# Editing a nanobody against a bacterial endonuclease

The target is a bacterial endonuclease, or possibly one domain of it: MVYWVYILFSVNAQKRYIGQTDDLDRRVREHNDPSHNTMKFTSKHPGPWVLVYSEQYETRSEAMRRERWFKSGRGRAWLDAQGIGRASPPGAD

The starting nanobody is: QGQLVESGGGLVQPGGSLRLSCADAGDTFSTDSMAWYRQAPGKERELVARIYSAGFAYYADFVKGRFTISRDNAKSTLYLQMNSLKPEDTAMYYCARMTISRSSGERQYWGQGTRVTVSA

Computed backbone of the complex, before any changes:
Amino acid sequence: MVYWVYILFSVNAQKRYIGQTDDLDRRVREHNDPSHNTMKFTSKHPGPWVLVYSEQYETRSEAMRRERWFKSGRGRAWLDAQGIGRASPPGAD
Amino acid sequence: QGQLVESGGGLVQPGGSLRLSCADAGDTFSTDSMAWYRQAPGKERELVARIYSAGFAYYADFVKGRFTISRDNAKSTLYLQMNSLKPEDTAMYYCARMTISRSSGERQYWGQGTRVTVSA
């Protein structure tokens, strides 16, 4: 069984979303389908939601632990330092 | 798989410009995200800019609008246009390609670097 920690980014929303799933392709489609998206965060912001990072784990508990770390202050700082799930405005300074 | 070869580094005066290039022989260039990192002597390697296949880019705060990352998918080449160079920009600049894989997640591939020296 394969578990994913994944990160989506919406340029239109300028928002990053961090999630965990056992079916990455289906979950990304759900985030991008307004008629089926019941997720609290991504349903409230404009898409499209682009997959920009993923990690694979053998167990759900490993994936959940990594997801929690990415959602912590240290995890967010690490993602920012890698430019993961962020965009600078065109011509930005 | 895929060799990254940087070029375009050199010696330049403060305020000058350089354009770095990174040729990528990999088959997935058009679908990967690409990045420039830099490392000054005695310092940790740090992100300069990242660009995604969807076309959006991220720049580190120290760039402050001076650099522009771009890609030419037809030539499988990544660029970094560097303007208003400062002595603090002196470093080895590395090209990186990040392949998102369904089976293993992100994999990173690195070039050997090109040297940029900014001095009076």
């Amino acid at each position: 069984m394969v578990y994913w920690v994944y990160i989506l980014f919406s340029v239109n929303a300028q928002k990053r979303y961090i999630g965990q799933t056992d079916d990455l392709d289906r979950r990304v489609r759900e985030h991008n389908d307004p008629s089926h998206n019941t997720m609290k965060f991504t349903s409230k912001h404009p898409g499209p939601w682009v997959l920009v990072y993923s990690e694979q784990y053998e167990t759900r508990s490993e994936a959940m632990r990594r997801e929690r770390w990415f959602k912590s202050g240290r995890g967010r700082a690490w993602l920012d330092a890698q430019g993961i799930g962020r965009a600078s405005p065109p011509g930005a300074d | 798989q895929g060799q990254l070869v940087e070029s375009g580094g050199g010696l330049v005066q403060p305020g000058g410009s350089l354009r770095l290039s990174c040729a990528d022989a990999g088959d997935t260039f058009s679908t990967d995200s690409m990045a420039w990192y830099r490392q000054a002597p005695g310092k940790e390697r740090e992100l300069v800019a990242r660009i995604y296949s969807a076309g959006f880019a991220y720049y580190a705060d120290f760039v402050k609008g001076r650099f522009t990352i771009s890609r030419d998918n037809a030539k499988s080449t990544l660029y970094l246009q560097m303007n208003s160079l400062k002595p603090e920009d002196t470093a080895m600049y590395y090209c990186a390609r990040m392949t998102i894989s369904r089976s293993s997640g992100e994999r990173q591939y690195w070039g050997q670097g090109t040297r940029v020296t900014v001095s009076a």

The site spans the target's strand from Leu51 to Gln56, helix residues around Asp25 and Gln82, the loop from Gly83 to Ser88, and a patch at Phe9 and Val11. The nanobody's CDR2 loop lies mainly along the target loop, CDR3 follows the strand, and the framework meets Gln82. Numbering is sequential along each chain, with no antibody scheme.

All structures and binding outcomes here are computed predictions, not measurements. Each candidate is compared with the parent sequence, the best design up to that point.

## Isoleucine in place of Phe56

In CDR2, Phe56 rests against the target's Phe9, Val11 and Ala87. With isoleucine here, the candidate ranks far worse and has no reliable pose. Isoleucine is also hydrophobic, so the patch may need the ring's reach or flat shape.

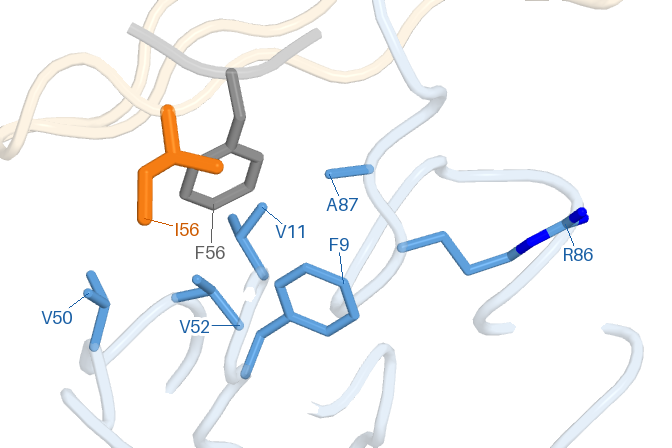
Isoleucine (orange) in place of Phe56 (gray), with target residues including Phe9, Val11 and Ala87 in blue. Dashes in these pictures mark polar contacts in a single prediction; the text goes by what most predictions agree on, which may be fewer bonds.

## Aspartate in place of Phe56

Aspartate replaces the same ring with a short, charged side chain. Predicted affinity decreases sharply, and no convincing complex emerges. Burying a charge against the target's Phe9 and Val11 is probably costly.

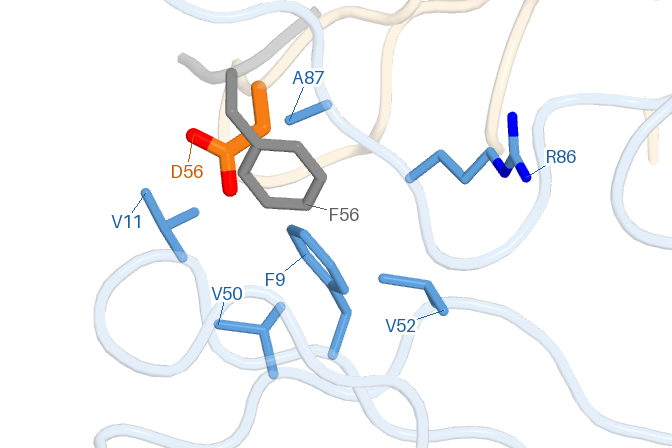
Aspartate in place of Phe56, with the target's Phe9, Val11 and Ala87.

## Proline in place of Gly105

Gly105 in CDR3 only grazes the target's Trp4 and Ser54. Proline is expected to enhance affinity and joins the parent sequence. It sits against target Gln56, while binder Ser101 gains a backbone hydrogen bond to target Ser54 and binder Arg102 reaches target Val28. Proline's restricted backbone may steady the loop in a useful shape.

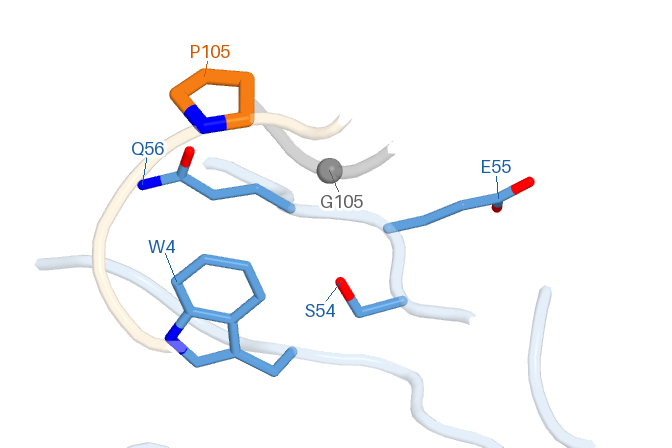
Proline in place of Gly105, with the target's Trp4, Ser54, Glu55 and Gln56.

## Serine in place of Arg50

Arg50 in CDR2 hydrogen-bonds to the backbone of target Gln82. The serine candidate ranks far lower and cannot be placed with confidence. Serine is probably too short to make that bond.

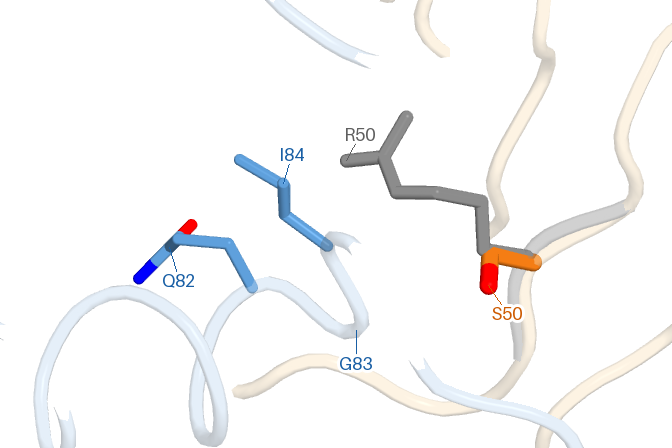
Serine in place of Arg50, laid onto the parent's pose, with target residues Gln82 to Ile84.

## Methionine in place of Phe56

Methionine offers a flexible hydrophobic chain where Phe56 meets the target's Phe9, Val11 and Ala87. This candidate is predicted to bind more weakly. The pose shifts, methionine finds no lasting contact, and binder Tyr58 loses target Ala87. A rigid ring may help hold CDR2 in position.

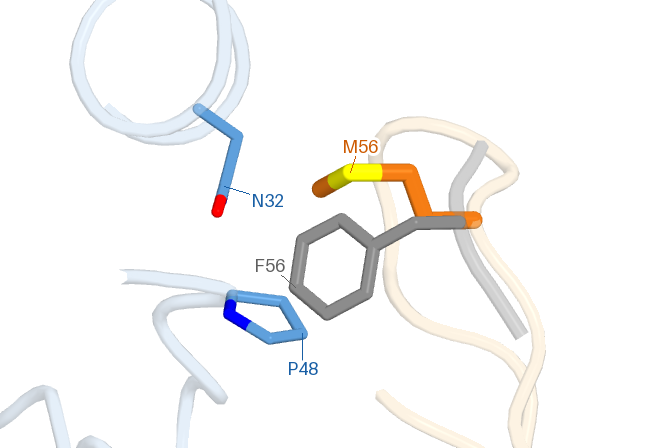
Methionine in place of Phe56, with the parent laid onto the new pose and the target's Asn32 and Pro48.

## Alanine in place of Tyr52

The binder's Tyr52, in CDR2, leans on target Val52 and hydrogen-bonds to the backbone of target Gly83. Alanine is expected to reduce affinity greatly. No dependable pose remains, perhaps because a lone methyl group leaves too much space unfilled.

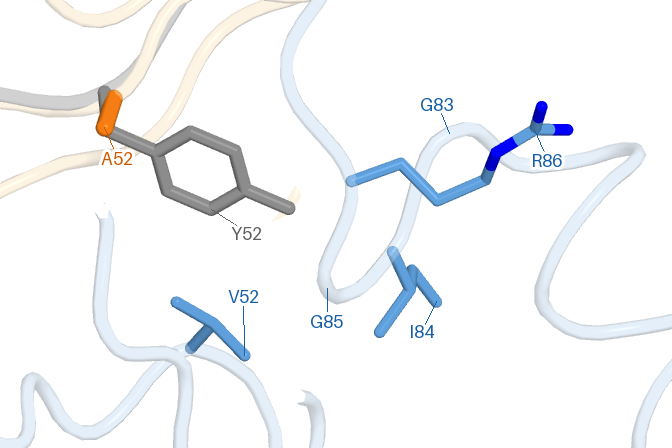
Alanine in place of Tyr52, laid onto the parent's pose, with the target's Val52 and Gly83.

## Leucine in place of Arg102

Arg102 in CDR3 lies against the target's Leu24, Asp25 and Val28, forming a salt bridge with Asp25. With leucine, predicted affinity increases, and the edit is carried forward. Leucine touches the same residues, though the salt bridge and binder Ser101's bond to target Ser54 are lost. This helix face seems to favor compact hydrophobic packing over charge pairing.

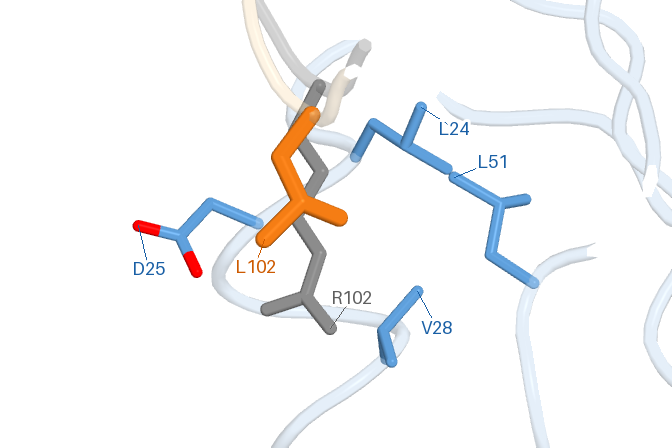
Leucine in place of Arg102, with the target's Leu24, Asp25, Val28 and Leu51.

## Histidine in place of Pro105

Pro105 contacts target Gln56 from CDR3. The histidine candidate ranks worse. Its side chain has no consistent partner on the target, and the loop probably loses the rigidity proline supplies.

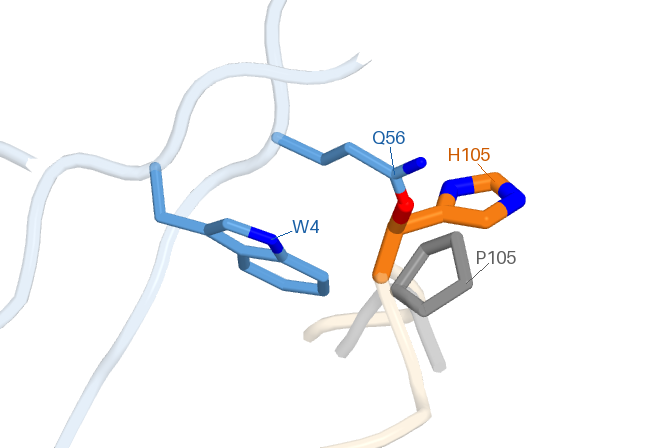
Histidine in place of Pro105, with the target's Trp4 and Gln56.

## Serine in place of Glu106

Glu106 in CDR3 touches the target's Tyr53 and Ser54, hydrogen-bonding to the latter. The serine candidate is predicted to bind much more tightly and becomes the parent sequence.

Serine keeps the Tyr53 contact and bonds to Ser54 through both backbone and side chain, including a backbone-to-backbone link. Binder Pro105 also gains contact with target Glu55. A small, neutral hydroxyl likely fits the strand's edge better than a long, charged chain.

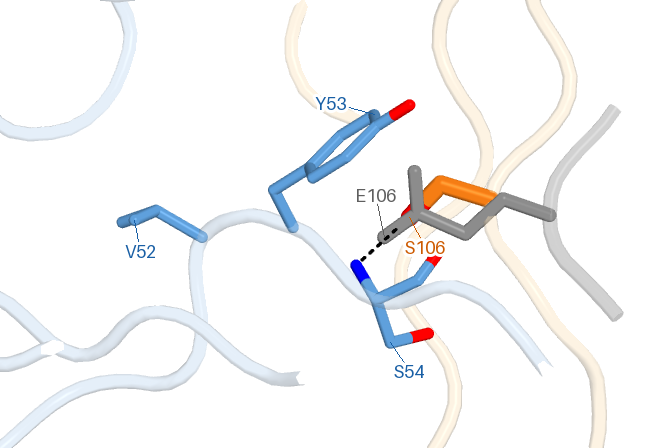
Serine in place of Glu106, with the target's Val52, Tyr53 and Ser54.

## Tyrosine in place of Ser103

Ser103 in CDR3 now just brushes the target's Trp4 and Gln56. Tyrosine leaves predicted affinity about unchanged, so serine stays. The new side chain touches and hydrogen-bonds to target Asp25, but these contacts bring no clear benefit, perhaps because water serves that aspartate equally well.

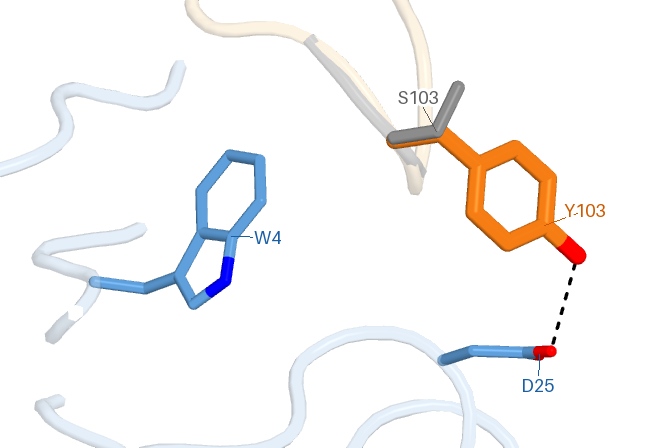
Tyrosine in place of Ser103, with the target's Trp4 and Asp25.

## Tryptophan in place of Leu102

Leu102 covers the target's Leu24, Asp25 and Val28. Tryptophan at this CDR3 position ranks lower. It keeps Leu24 and Val28 but trades Asp25 for target Leu51, and may be too bulky to sit comfortably against the helix.

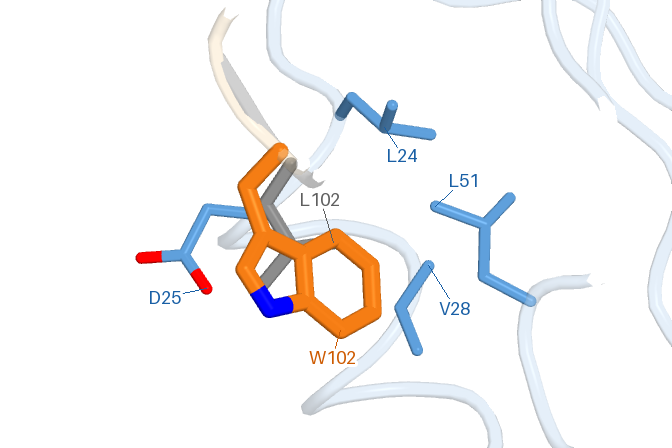
Tryptophan in place of Leu102, with the target's Leu24, Asp25, Val28 and Leu51.

## Valine in place of Tyr52

This edit removes the CDR2 ring and hydroxyl that meet the target's Val52 and Gly83. The candidate ranks about the same, and tyrosine is retained. Valine makes no persistent target contact, so contacts do not explain why it fares differently from alanine. Its extra bulk may support CDR2, or the intervening CDR3 edits may cushion the loss.

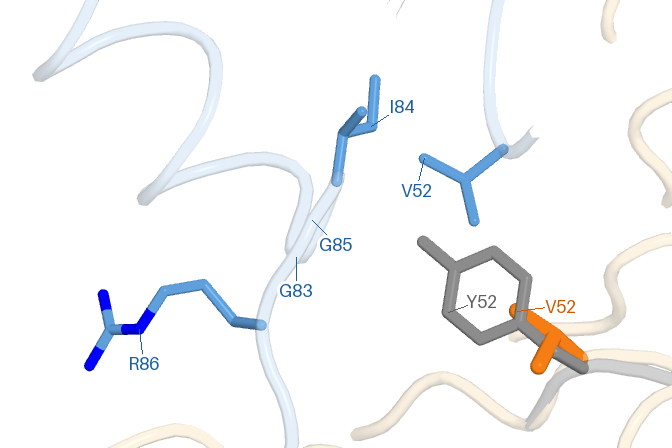
Valine in place of Tyr52, with the target's Val52 and Gly83 to Arg86.

## Leucine in place of Ala57

Ala57 in CDR2 shares a backbone-to-backbone hydrogen bond with target Ser88. Predicted affinity holds roughly steady with leucine, which is not adopted. The bond persists, suggesting that the main chain does the work here.

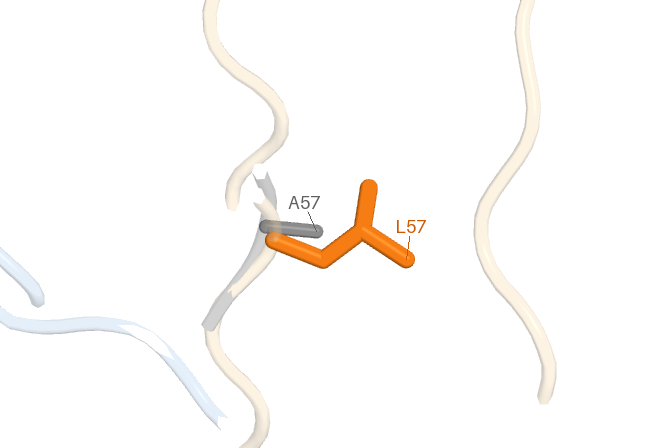
Leucine in place of Ala57, with no target residue close enough to draw.

## Histidine in place of Ser101

Ser101 in CDR3 makes only glancing contact with the target's Leu24, Leu51 and Ser54. Histidine ranks about level, leaving the parent sequence unchanged. Its contacts are equally faint, so the side chain probably points away from the interface.

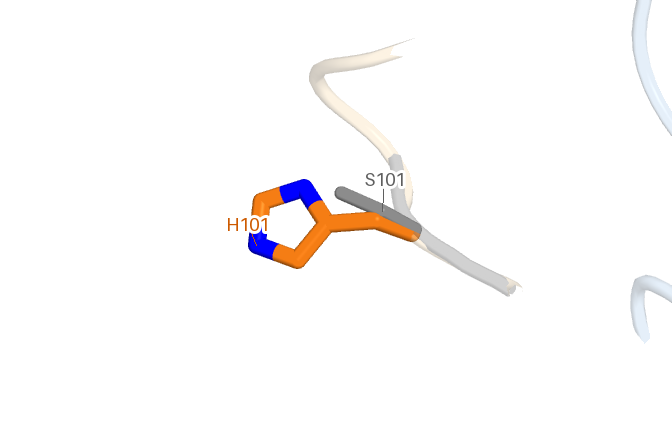
Histidine in place of Ser101, with no target residue near enough to show.

## Tryptophan in place of Met98

Met98 in CDR3 rests on target Tyr53. Tryptophan is expected to reduce affinity. It keeps Tyr53 and adds the target's Trp78, Gln82 and Ile84, so contacts alone do not explain the result. Crowding near Gln82 is one possibility.

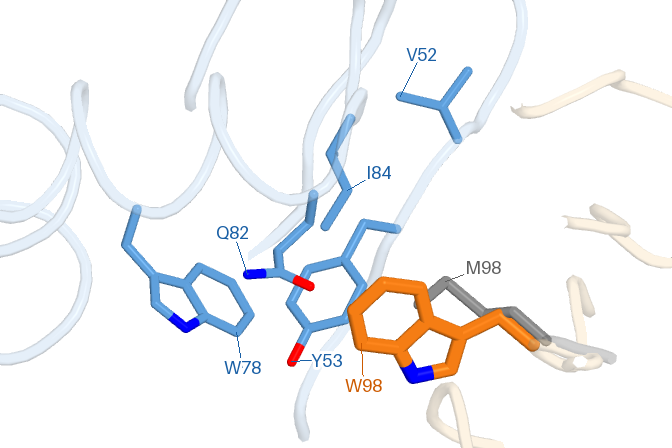
Tryptophan in place of Met98, with the target's Tyr53, Trp78, Gln82 and Ile84.

## Leucine in place of Arg50

Leucine puts a nonpolar chain where Arg50 bonds to the backbone of target Gln82. Predicted affinity decreases steeply, leaving no trustworthy pose. Together with the serine result, this suggests that the position needs both length and a hydrogen-bond donor.

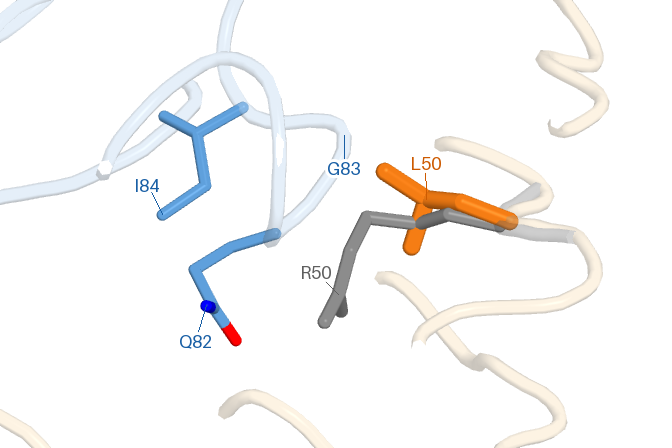
Leucine in place of Arg50, laid onto the parent's pose, with target residues Gln82 to Ile84.

## Pro105, Leu102 and Ser106 together

The best design carries these three CDR3 edits, ranks far better than the start, and has a confidently predicted interface: QGQLVESGGGLVQPGGSLRLSCADAGDTFSTDSMAWYRQAPGKERELVARIYSAGFAYYADFVKGRFTISRDNAKSTLYLQMNSLKPEDTAMYYCARMTISLSSPSRQYWGQGTRVTVSA

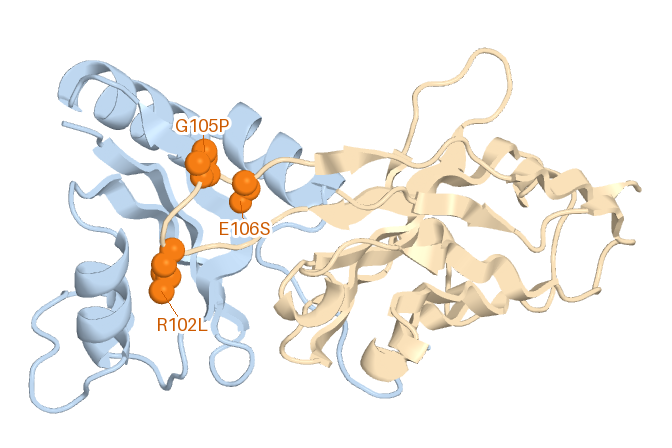
The whole final complex, with the target pale blue, the binder pale orange and the edited side chains as orange spheres.

## What this target wants from a binder

In CDR3, the predictions favor a medium-sized hydrophobe at 102 against the target helix, proline at 105, and a small hydroxyl at 106 to pair with target Ser54. Binder Met98 and Ile100 add nonpolar packing along the strand.

In CDR2, they favor an aromatic ring at 56 and arginine's long reach at 50. Position 52 accepts tyrosine or, with the edited CDR3, valine. Binder residues 57 to 59 line the target loop, while framework Tyr37 and Leu47, both untested, meet target Gln82.

The edits to avoid are isoleucine, methionine or aspartate at 56, serine or leucine at 50, alanine at 52, histidine at 105, and tryptophan at 98 or 102. The larger side chains tried at 57, 101 and 103 bring no predicted gain. On this surface, the predictions favor a close fit over added bulk.